Scientist: The target is a CdiI immunity protein domain-containing protein from Paenibacillus: MSKSKNLDTYKWFISGYFNISYRWNELEMAINNFIEYEEKKEVEKLLAEVNFIKELGDWEYLRKVNIETAEIYYDEDRNKEFIRIMISVLTEKLKV

The starting antibody Fv, numbered sequentially along each chain, is: VH: QVQLQESGPGLVKPSETLSLTCTVSGFSVSNHDFHWVRQAPGKGLEWLGVIDRFGDTKYNTPFTSRLTISVDTSKNQFSLKLSSVTAADTAVYYCARYRPAFLDHWGQGTLVTVSS VL: EIVLTQSPDFQSVTPKEKVTITCRASQSLYPPIHWYQQKPDQSPKLLIKHTSTLESGIPSRFSGSGSGTDFTLTINSLEAEDAATYYCQQWSASRLTFGQGTKLEIK

Predicted structure:
Amino acid sequence: MSKSKNLDTYKWFISGYFNISYRWNELEMAINNFIEYEEKKEVEKLLAEVNFIKELGDWEYLRKVNIETAEIYYDEDRNKEFIRIMISVLTEKLKV
Amino acid sequence: QVQLQESGPGLVKPSETLSLTCTVSGFSVSNHDFHWVRQAPGKGLEWLGVIDRFGDTKYNTPFTSRLTISVDTSKNQFSLKLSSVTAADTAVYYCARYRPAFLDHWGQGTLVTVSS
Amino acid sequence: EIVLTQSPDFQSVTPKEKVTITCRASQSLYPPIHWYQQKPDQSPKLLIKHTSTLESGIPSRFSGSGSGTDFTLTINSLEAEDAATYYCQQWSASRLTFGQGTKLEIK
């Protein structure tokens, strides 16, 4: 079975839940809103996609995705921390 | 109960400024983002812009030079001003609450007529 | 700017029929589209969110589907109260756009 390599759910999250108004210190609130409003299967997809981003380790690719999808201009260290926080919060909420 | 209600003059003269207020009850404006949408008689929905809970705004491109959206957290209100109006600005104006990426609560709308 | 094009603009329909309305995006959407119903002299009402999720209180005869650039709203057994104008909507890059609307009238 081929695994998905697209980031559609991640792009959905950053463009819809984290986009305009959310500052760095509100990332957890944006994740909680996503968990509240989306079905569990979509939350599981989001976690799988951010784990894939971490495993891939192509932080320049993520930087381009963030800029192109949501006009998020983070440097590499901030993008790494962004993904770390997302994995941490999503894993805790899903108890995987 | 969550409600949004538009208010303001129903008649505005050409070249003047259209000014509307959306009053929010049942929750705080400081926790959400809010949109203005309008609908000319017999026409479709047209997005005007958004104000986030920090007071930052984004306007639809045709309106960037004429539109101002603002928030007054002490009154639990947000407002729209549209300058230099013409008959083309005659419409029903709606305020609406953003839930990521859709509008889940709408006001009842208020008709603003730009008199000729 | 993402343009949403609905089809048809207008349809005269018979109760109990299956009705399909389409929404085509000028490019692939992130996030997915949403659907609104607007009855005469009323505010729009959210009908379907995230392509296919019915909003609370919406009858199960409504359904949504699609991906990429092509999305549909289906009414499986039309009722007279479903006579309204339907709008698709997207949000991307901090900009919100609507389709031009599809008006359904009862024959």

Colleague: All structures and binding outcomes here are computed predictions about the interface, with no experiments behind them.

Scientist: Does changing VH alanine 101 to glycine and VL serine 94 to leucine improve affinity?

Colleague: Yes, predicted affinity improves, and this design becomes the template. VL Ser94 touches only the target's Ile20, whereas the longer, hydrophobic leucine also reaches Ala70 and Glu71. VH Gly101 gives up most of alanine's contact with target Trp12, which VH Pro100 and VL Tyr30 now meet. Either substitution could be responsible.

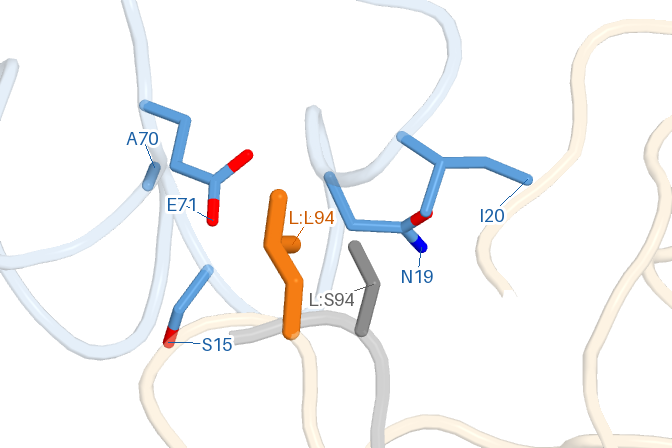
VL serine 94 to leucine, with the old side chain gray, the new one orange, and target residues including Ile20, Ala70 and Glu71 blue. In every panel, a dashed line is a polar contact in that particular model; the text follows the consensus of the predictions, so the two can differ.

Scientist: Verdict on VH aspartate 33 to tyrosine with VL proline 31 to isoleucine?

Colleague: Strongly detrimental, by prediction. In the template, VH Asp33 hydrogen-bonds to target Asn19 and VL Pro31 rests against target Trp12. The new design cannot be placed reliably on the target, so its contacts offer no explanation.

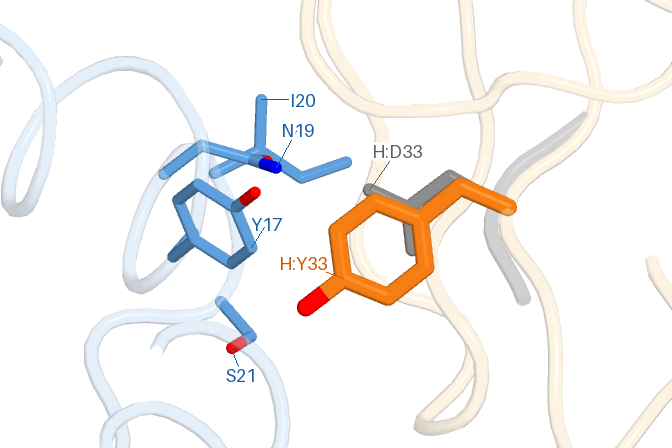
VH aspartate 33 to tyrosine, overlaid on the template's pose near target Asn19, Ile20 and Ser21.

Scientist: After VH aspartate 56 to tyrosine, VH tyrosine 98 to phenylalanine and VL tyrosine 30 to tryptophan, does the antibody bind more or less avidly?

Colleague: Far less avidly, the prediction suggests, and its position is uncertain. The new VH side chains cannot make Asp56's salt bridge to target Arg23 or Tyr98's hydrogen bond to the target's Gly16 backbone. Those losses may matter, as may extra bulk where VL Tyr30 meets target Asp8, Thr9 and Trp12.

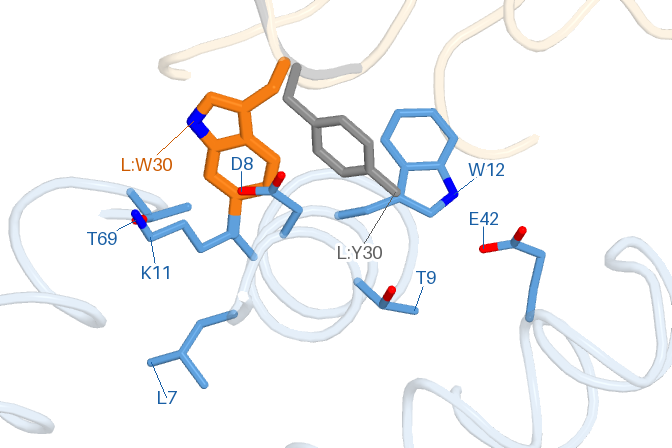
VL tyrosine 30 to tryptophan, near target Asp8, Thr9 and Trp12.

Scientist: How does VH aspartate 52 to serine affect the favourability of binding?

Colleague: It goes up in the model, making this the template. Both residues touch target Ile20, but now VH Asp33 hydrogen-bonds to target Ser21, and VH Arg53 to that serine's backbone. A smaller, uncharged side chain probably lets these neighbours settle against the target loop.

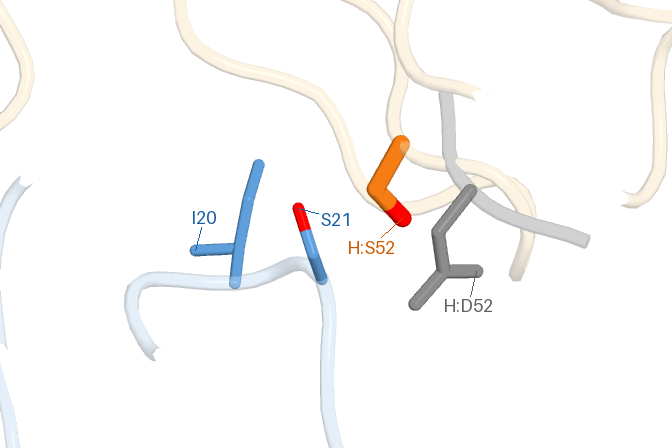
VH aspartate 52 to serine, beside target Ile20 and Ser21.

Scientist: I'm tempted to drop VH phenylalanine 54 to aspartate with VH tyrosine 98 to leucine. Would I miss a better binder?

Colleague: No, drop it; predicted binding declines sharply. No dependable arrangement of the complex emerges. Plausible causes are losing the VH Phe54 ring from target Ser21, Tyr22 and Arg23, and losing the VH Tyr98 hydroxyl that bonds to target Gly16.

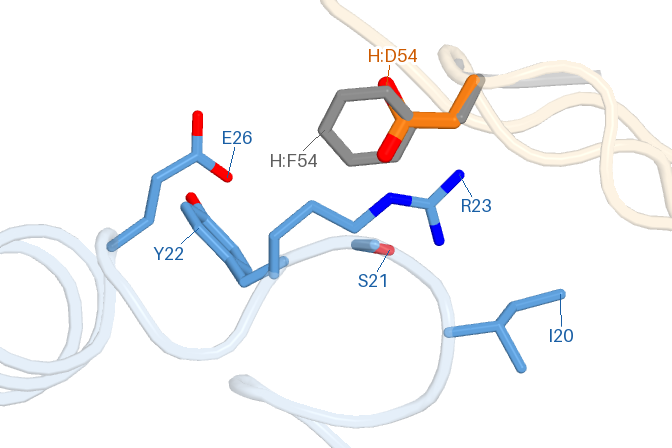
VH phenylalanine 54 to aspartate, overlaid on the template's pose near target Ser21, Tyr22 and Arg23.

Scientist: With VH aspartate 33 to glutamate, VH phenylalanine 54 to tyrosine and VL proline 31 to serine, is binding tighter or looser than the template's?

Colleague: Tighter, as modelled, so all three enter the template. VH Glu33 keeps the hydrogen bond to target Ser21 and, being longer, adds packing there. VH Tyr54 stays on target Arg23, trading contact with Ser21 and Tyr22 for a hydrogen bond to Glu26, which loses its salt bridge to VH Arg53. VL Ser31 touches target Trp12 as proline does. No single substitution can take the credit.

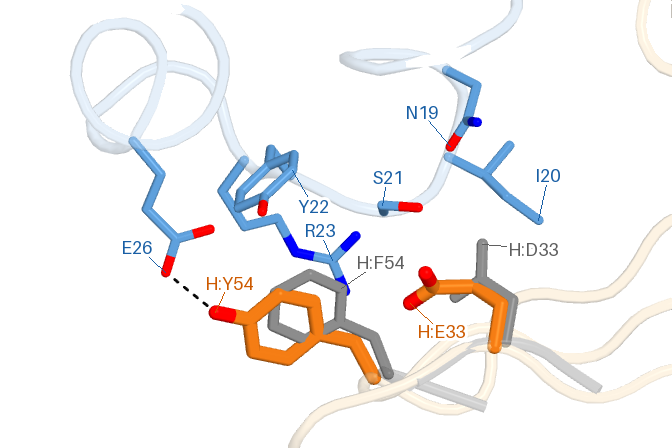
VH phenylalanine 54 to tyrosine and VH aspartate 33 to glutamate, with target Ser21, Arg23 and Glu26.

Scientist: Do VH glutamate 33 to methionine, VH proline 100 to arginine and VL tyrosine 30 to glutamate improve affinity?

Colleague: No, computed affinity drops steeply. VL Glu30 loses tyrosine's contacts with target Trp12, Ser15 and Thr69 and puts a negative charge near Asp8, probably causing repulsion. VH Met33 lies along target Asn19 to Ser21 without glutamate's hydrogen bond. VH Arg100 reaches target Tyr37, but VH Arg99 loses its bond there.

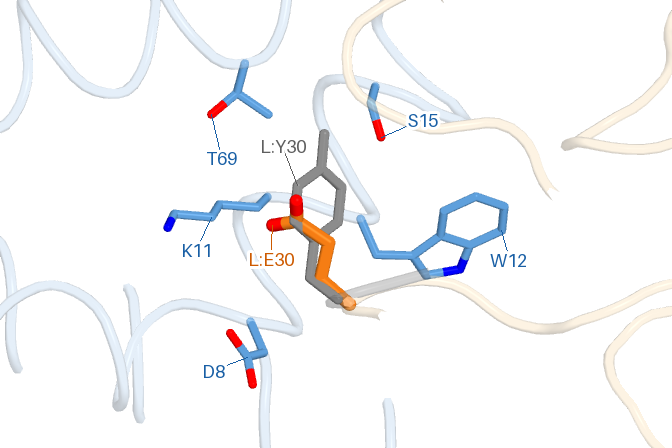
VL tyrosine 30 to glutamate, near target Asp8, Lys11 and Trp12.

Scientist: Your verdict on VH serine 52 to isoleucine, VH aspartate 56 to tryptophan and VL tyrosine 30 to tryptophan?

Colleague: Predicted to be very detrimental. Both enlarged VH residues press against target Ser21, possibly displacing VH Glu33, which loses its hold there. The salt bridge to target Arg23 and hydrogen bond to Tyr37 also disappear, and VL Trp30 misses target Trp12.

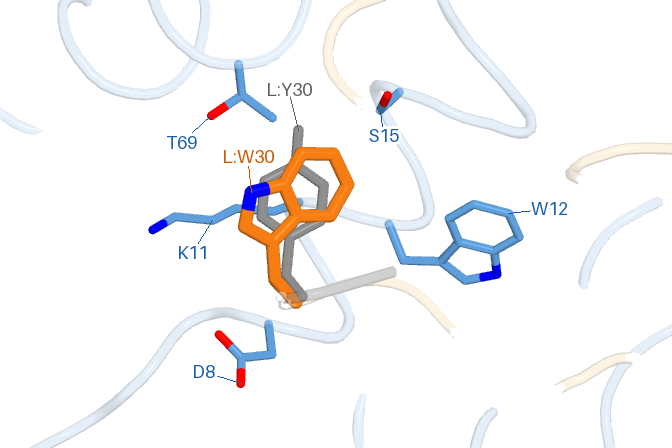
VL tyrosine 30 to tryptophan, with target Asp8, Lys11, Trp12, Ser15 and Thr69.

Scientist: After VH glycine 101 to tyrosine, is binding more or less avid?

Colleague: Much less avid, it seems from the model. Glycine hardly reaches target Trp12, while tyrosine bonds to its backbone and packs against it, Gly16 and Tyr17. However, VH Arg99 loses its bond to target Tyr37, and VL Ser31 leaves target Trp12. Accommodating the ring may cost more than its contacts repay.

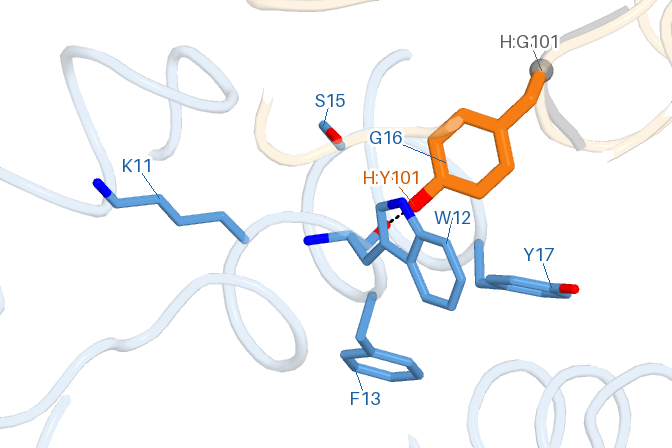
VH glycine 101 to tyrosine, near target Trp12, Gly16 and Tyr17.

Scientist: How do VH tyrosine 98 to threonine and VL tyrosine 30 to isoleucine affect the favourability of binding?

Colleague: It goes far down in the prediction, with no trustworthy placement on the target. Threonine is probably too short to reach the target's Gly16 backbone, and isoleucine may not cover the broad patch beneath VL Tyr30. The two effects cannot be separated.

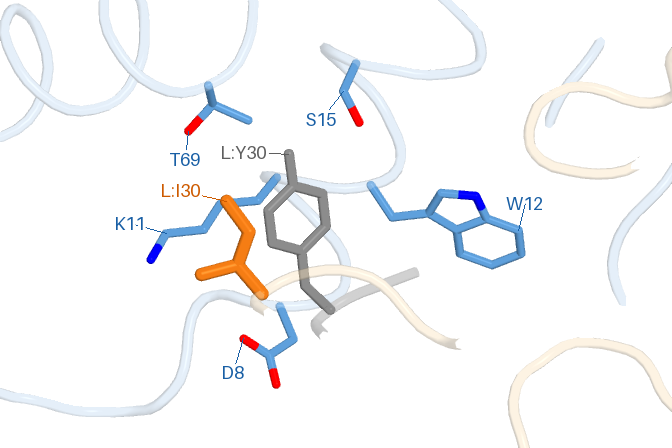
VL tyrosine 30 to isoleucine, near target Asp8, Trp12 and Thr69.

Scientist: Would skipping VH glycine 101 to valine with VL tyrosine 30 to glutamine mean missing a better binder?

Colleague: No, binding is expected to decline greatly. VL Gln30 only grazes target Ser4, Asp8 and Lys11, where tyrosine packs broadly. VH Val101 gains target Gly16, but the bond from VH Arg99 to target Tyr37 goes again, consistent with limited room at VH 101.

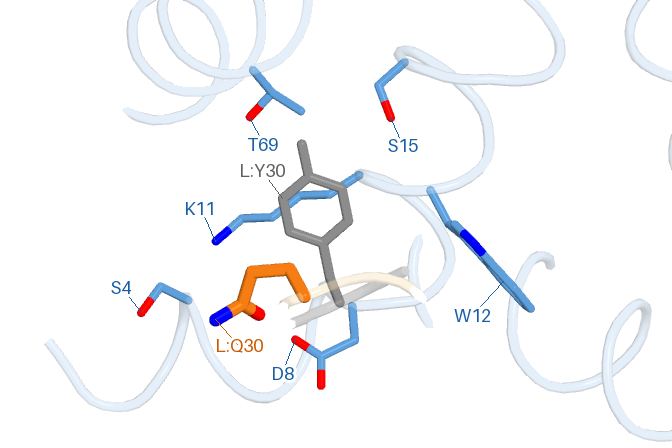
VL tyrosine 30 to glutamine, near target Ser4, Asp8 and Lys11.

Scientist: Does the design with VL proline 32 to valine bind more tightly or more loosely than the template?

Colleague: More loosely, by prediction. Proline sits against target Trp12, whereas valine finds no lasting contact. VL Ser31 also leaves that tryptophan, and VH Arg99 loses its bond to target Tyr37. A ring may suit Trp12's flat face better than a branched side chain.

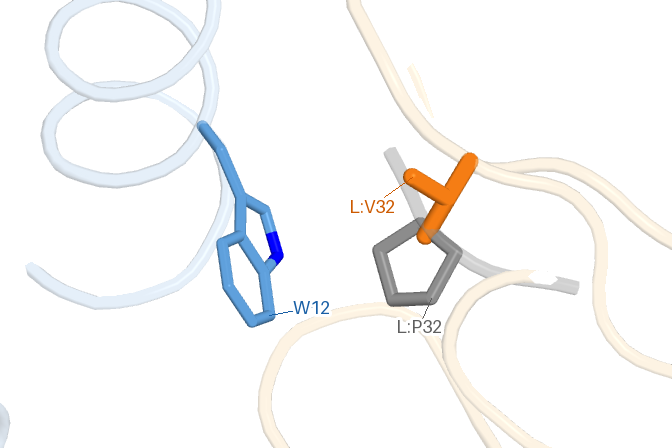
VL proline 32 to valine, beside target Trp12.

Scientist: Does VL proline 32 to tyrosine improve affinity?

Colleague: No, predicted affinity is about steady, so proline stays. Tyrosine preserves the packing on target Trp12, which fits a preference for a ring. It also hydrogen-bonds to target Glu38, without evident net benefit.

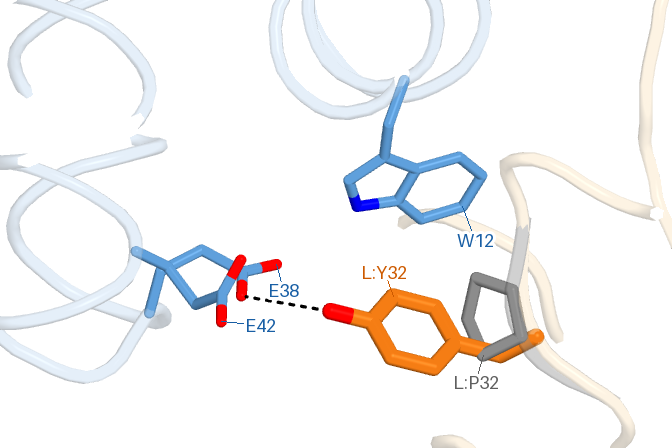
VL proline 32 to tyrosine, with target Trp12, Glu38 and Glu42.

Scientist: Verdict on VH tyrosine 54 to aspartate with VH arginine 99 to tyrosine?

Colleague: Detrimental in the model. VH Asp54 gains a salt bridge to target Arg23 but gives up tyrosine's bond to Glu26. VH Tyr99 leans on target Tyr37 without arginine's hydrogen bond. The new contacts apparently fail to compensate.

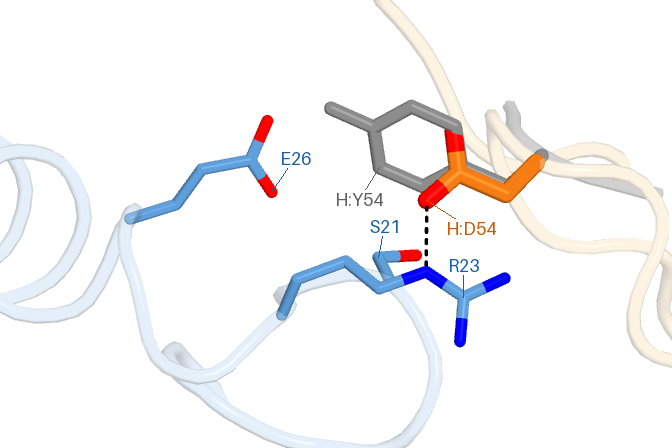
VH tyrosine 54 to aspartate, near target Ser21, Arg23 and Glu26.

Scientist: After VH serine 52 to arginine, VH aspartate 56 to arginine and VL serine 31 to lysine, is binding more or less avid?

Colleague: Far less avid, as computed. Reversing the charge at VH 56 swaps the salt bridge with target Arg23 for contact with Ile20. VH Arg52 bonds to target Ser21 while VH Glu33 loses its packing there, and VL Lys31 retains target Trp12. Added positive charge near the target's Arg23 may contribute.

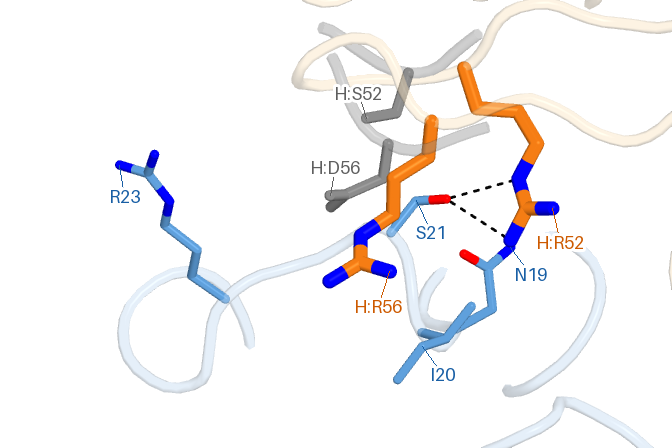
VH serine 52 to arginine and VH aspartate 56 to arginine, near target Ile20, Ser21 and Arg23.

Scientist: How is the favourability of binding affected by VH proline 100 to leucine?

Colleague: It is predicted to go down. Leucine keeps proline's contact with target Tyr17 and adds Tyr37, so the contacts don't explain the decline. Proline's rigidity may help shape CDR-H3.

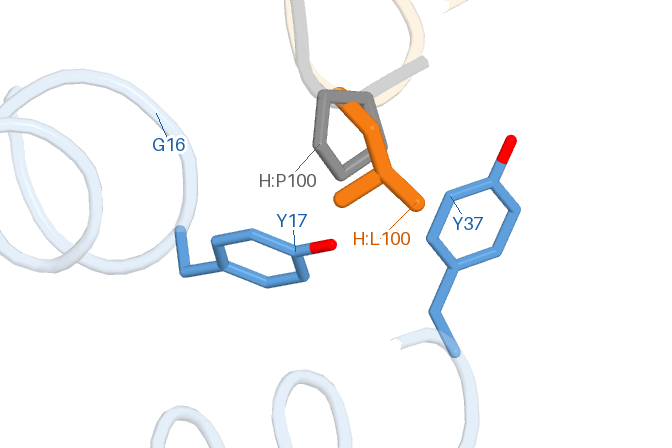
VH proline 100 to leucine, with target Gly16, Tyr17 and Tyr37.

Scientist: If I drop VH aspartate 56 to isoleucine with VL serine 31 to threonine, do I miss a better binder?

Colleague: No, modelled binding falls a long way. VH Ile56 touches target Ile20 but cannot form the salt bridge to Arg23. VL Thr31 stays on target Trp12, yet neighbouring VL Tyr30 loses that contact, so both chains may contribute.

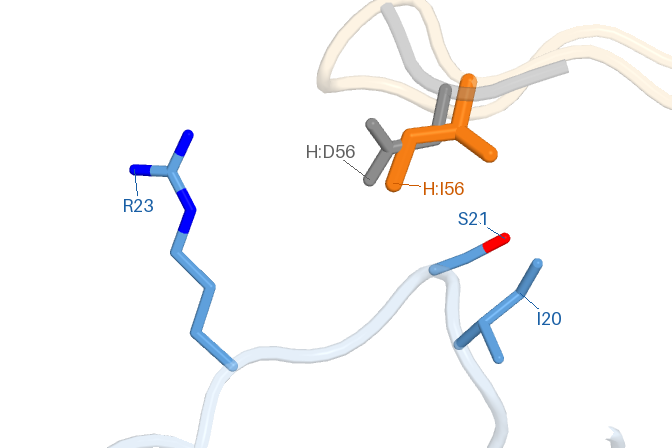
VH aspartate 56 to isoleucine, near target Ile20, Ser21 and Arg23.

Scientist: Is binding tighter or looser than the template's when VH aspartate 56 to isoleucine comes with VH arginine 99 to isoleucine?

Colleague: Looser, according to the prediction. VH Ile56 again trades the salt bridge to target Arg23 for packing on Ile20. VH Ile99 loses arginine's bond to target Tyr37 and makes no consistent contact instead. Both lost polar links may matter.

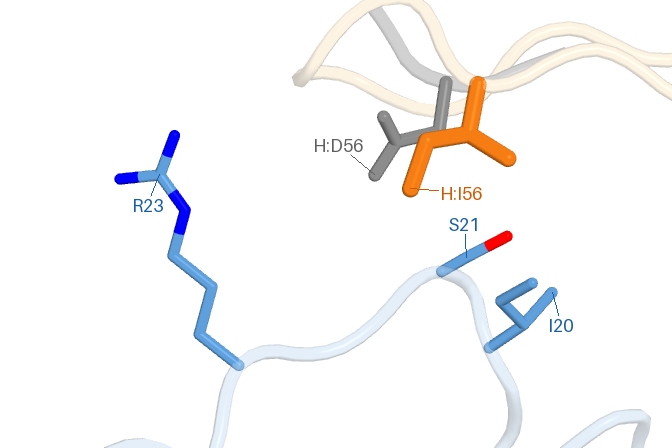
VH aspartate 56 to isoleucine, with target Ile20, Ser21 and Arg23.

Scientist: Which design is best overall?

Colleague: The sixth, which is predicted to bind far better than the start and has a confidently modelled interface. It carries VH Glu33, Ser52, Tyr54 and Gly101, with VL Ser31 and Leu94: VH: QVQLQESGPGLVKPSETLSLTCTVSGFSVSNHEFHWVRQAPGKGLEWLGVISRYGDTKYNTPFTSRLTISVDTSKNQFSLKLSSVTAADTAVYYCARYRPGFLDHWGQGTLVTVSS VL: EIVLTQSPDFQSVTPKEKVTITCRASQSLYSPIHWYQQKPDQSPKLLIKHTSTLESGIPSRFSGSGSGTDFTLTINSLEAEDAATYYCQQWSALRLTFGQGTKLEIK

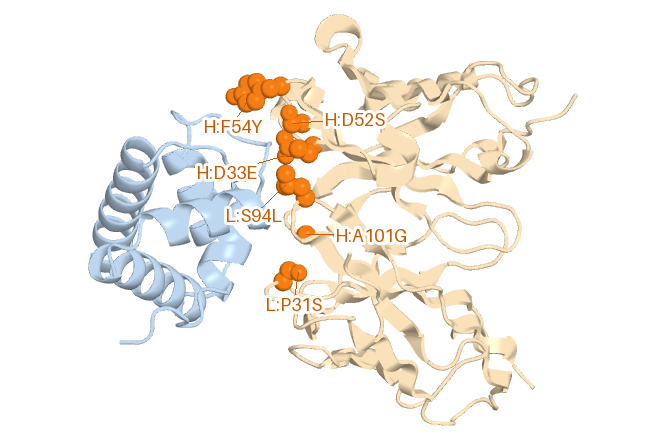
The whole final complex, with the target pale blue, the binder pale orange and side chains that differ from the start as orange spheres.

Scientist: What does this target want from a binder?

Colleague: Around the target's helical Trp12, the predictions favour rings: tyrosine at VL 30, and proline or tyrosine at VL 32. VL Trp91 bonds to the target's Ser15 backbone, and VL Leu94 covers target Asn19, Ala70 and Glu71.

Along the target loop from Ile20 to Glu26, they favour a small, neutral serine at VH 52 among polar partners: VH Glu33 for Ser21, VH Asp56 for Arg23 and VH Tyr54 for Glu26. VH Lys58 adds a salt bridge to target Glu71. In CDR-H3, they favour hydrogen bonds from VH Tyr98 and Arg99 to the target's Gly16 backbone and Tyr37, followed by compact VH Pro100 and Gly101.

They argue against bulk at VH 101, leucine at VH 100 and valine at VL 32. Every design replacing VH Asp56, Tyr98 or Arg99, or VL Tyr30, also fares worse, though none isolates those substitutions. Overall, the predictions favour preserving these polar links and ring contacts over adding packing at their expense.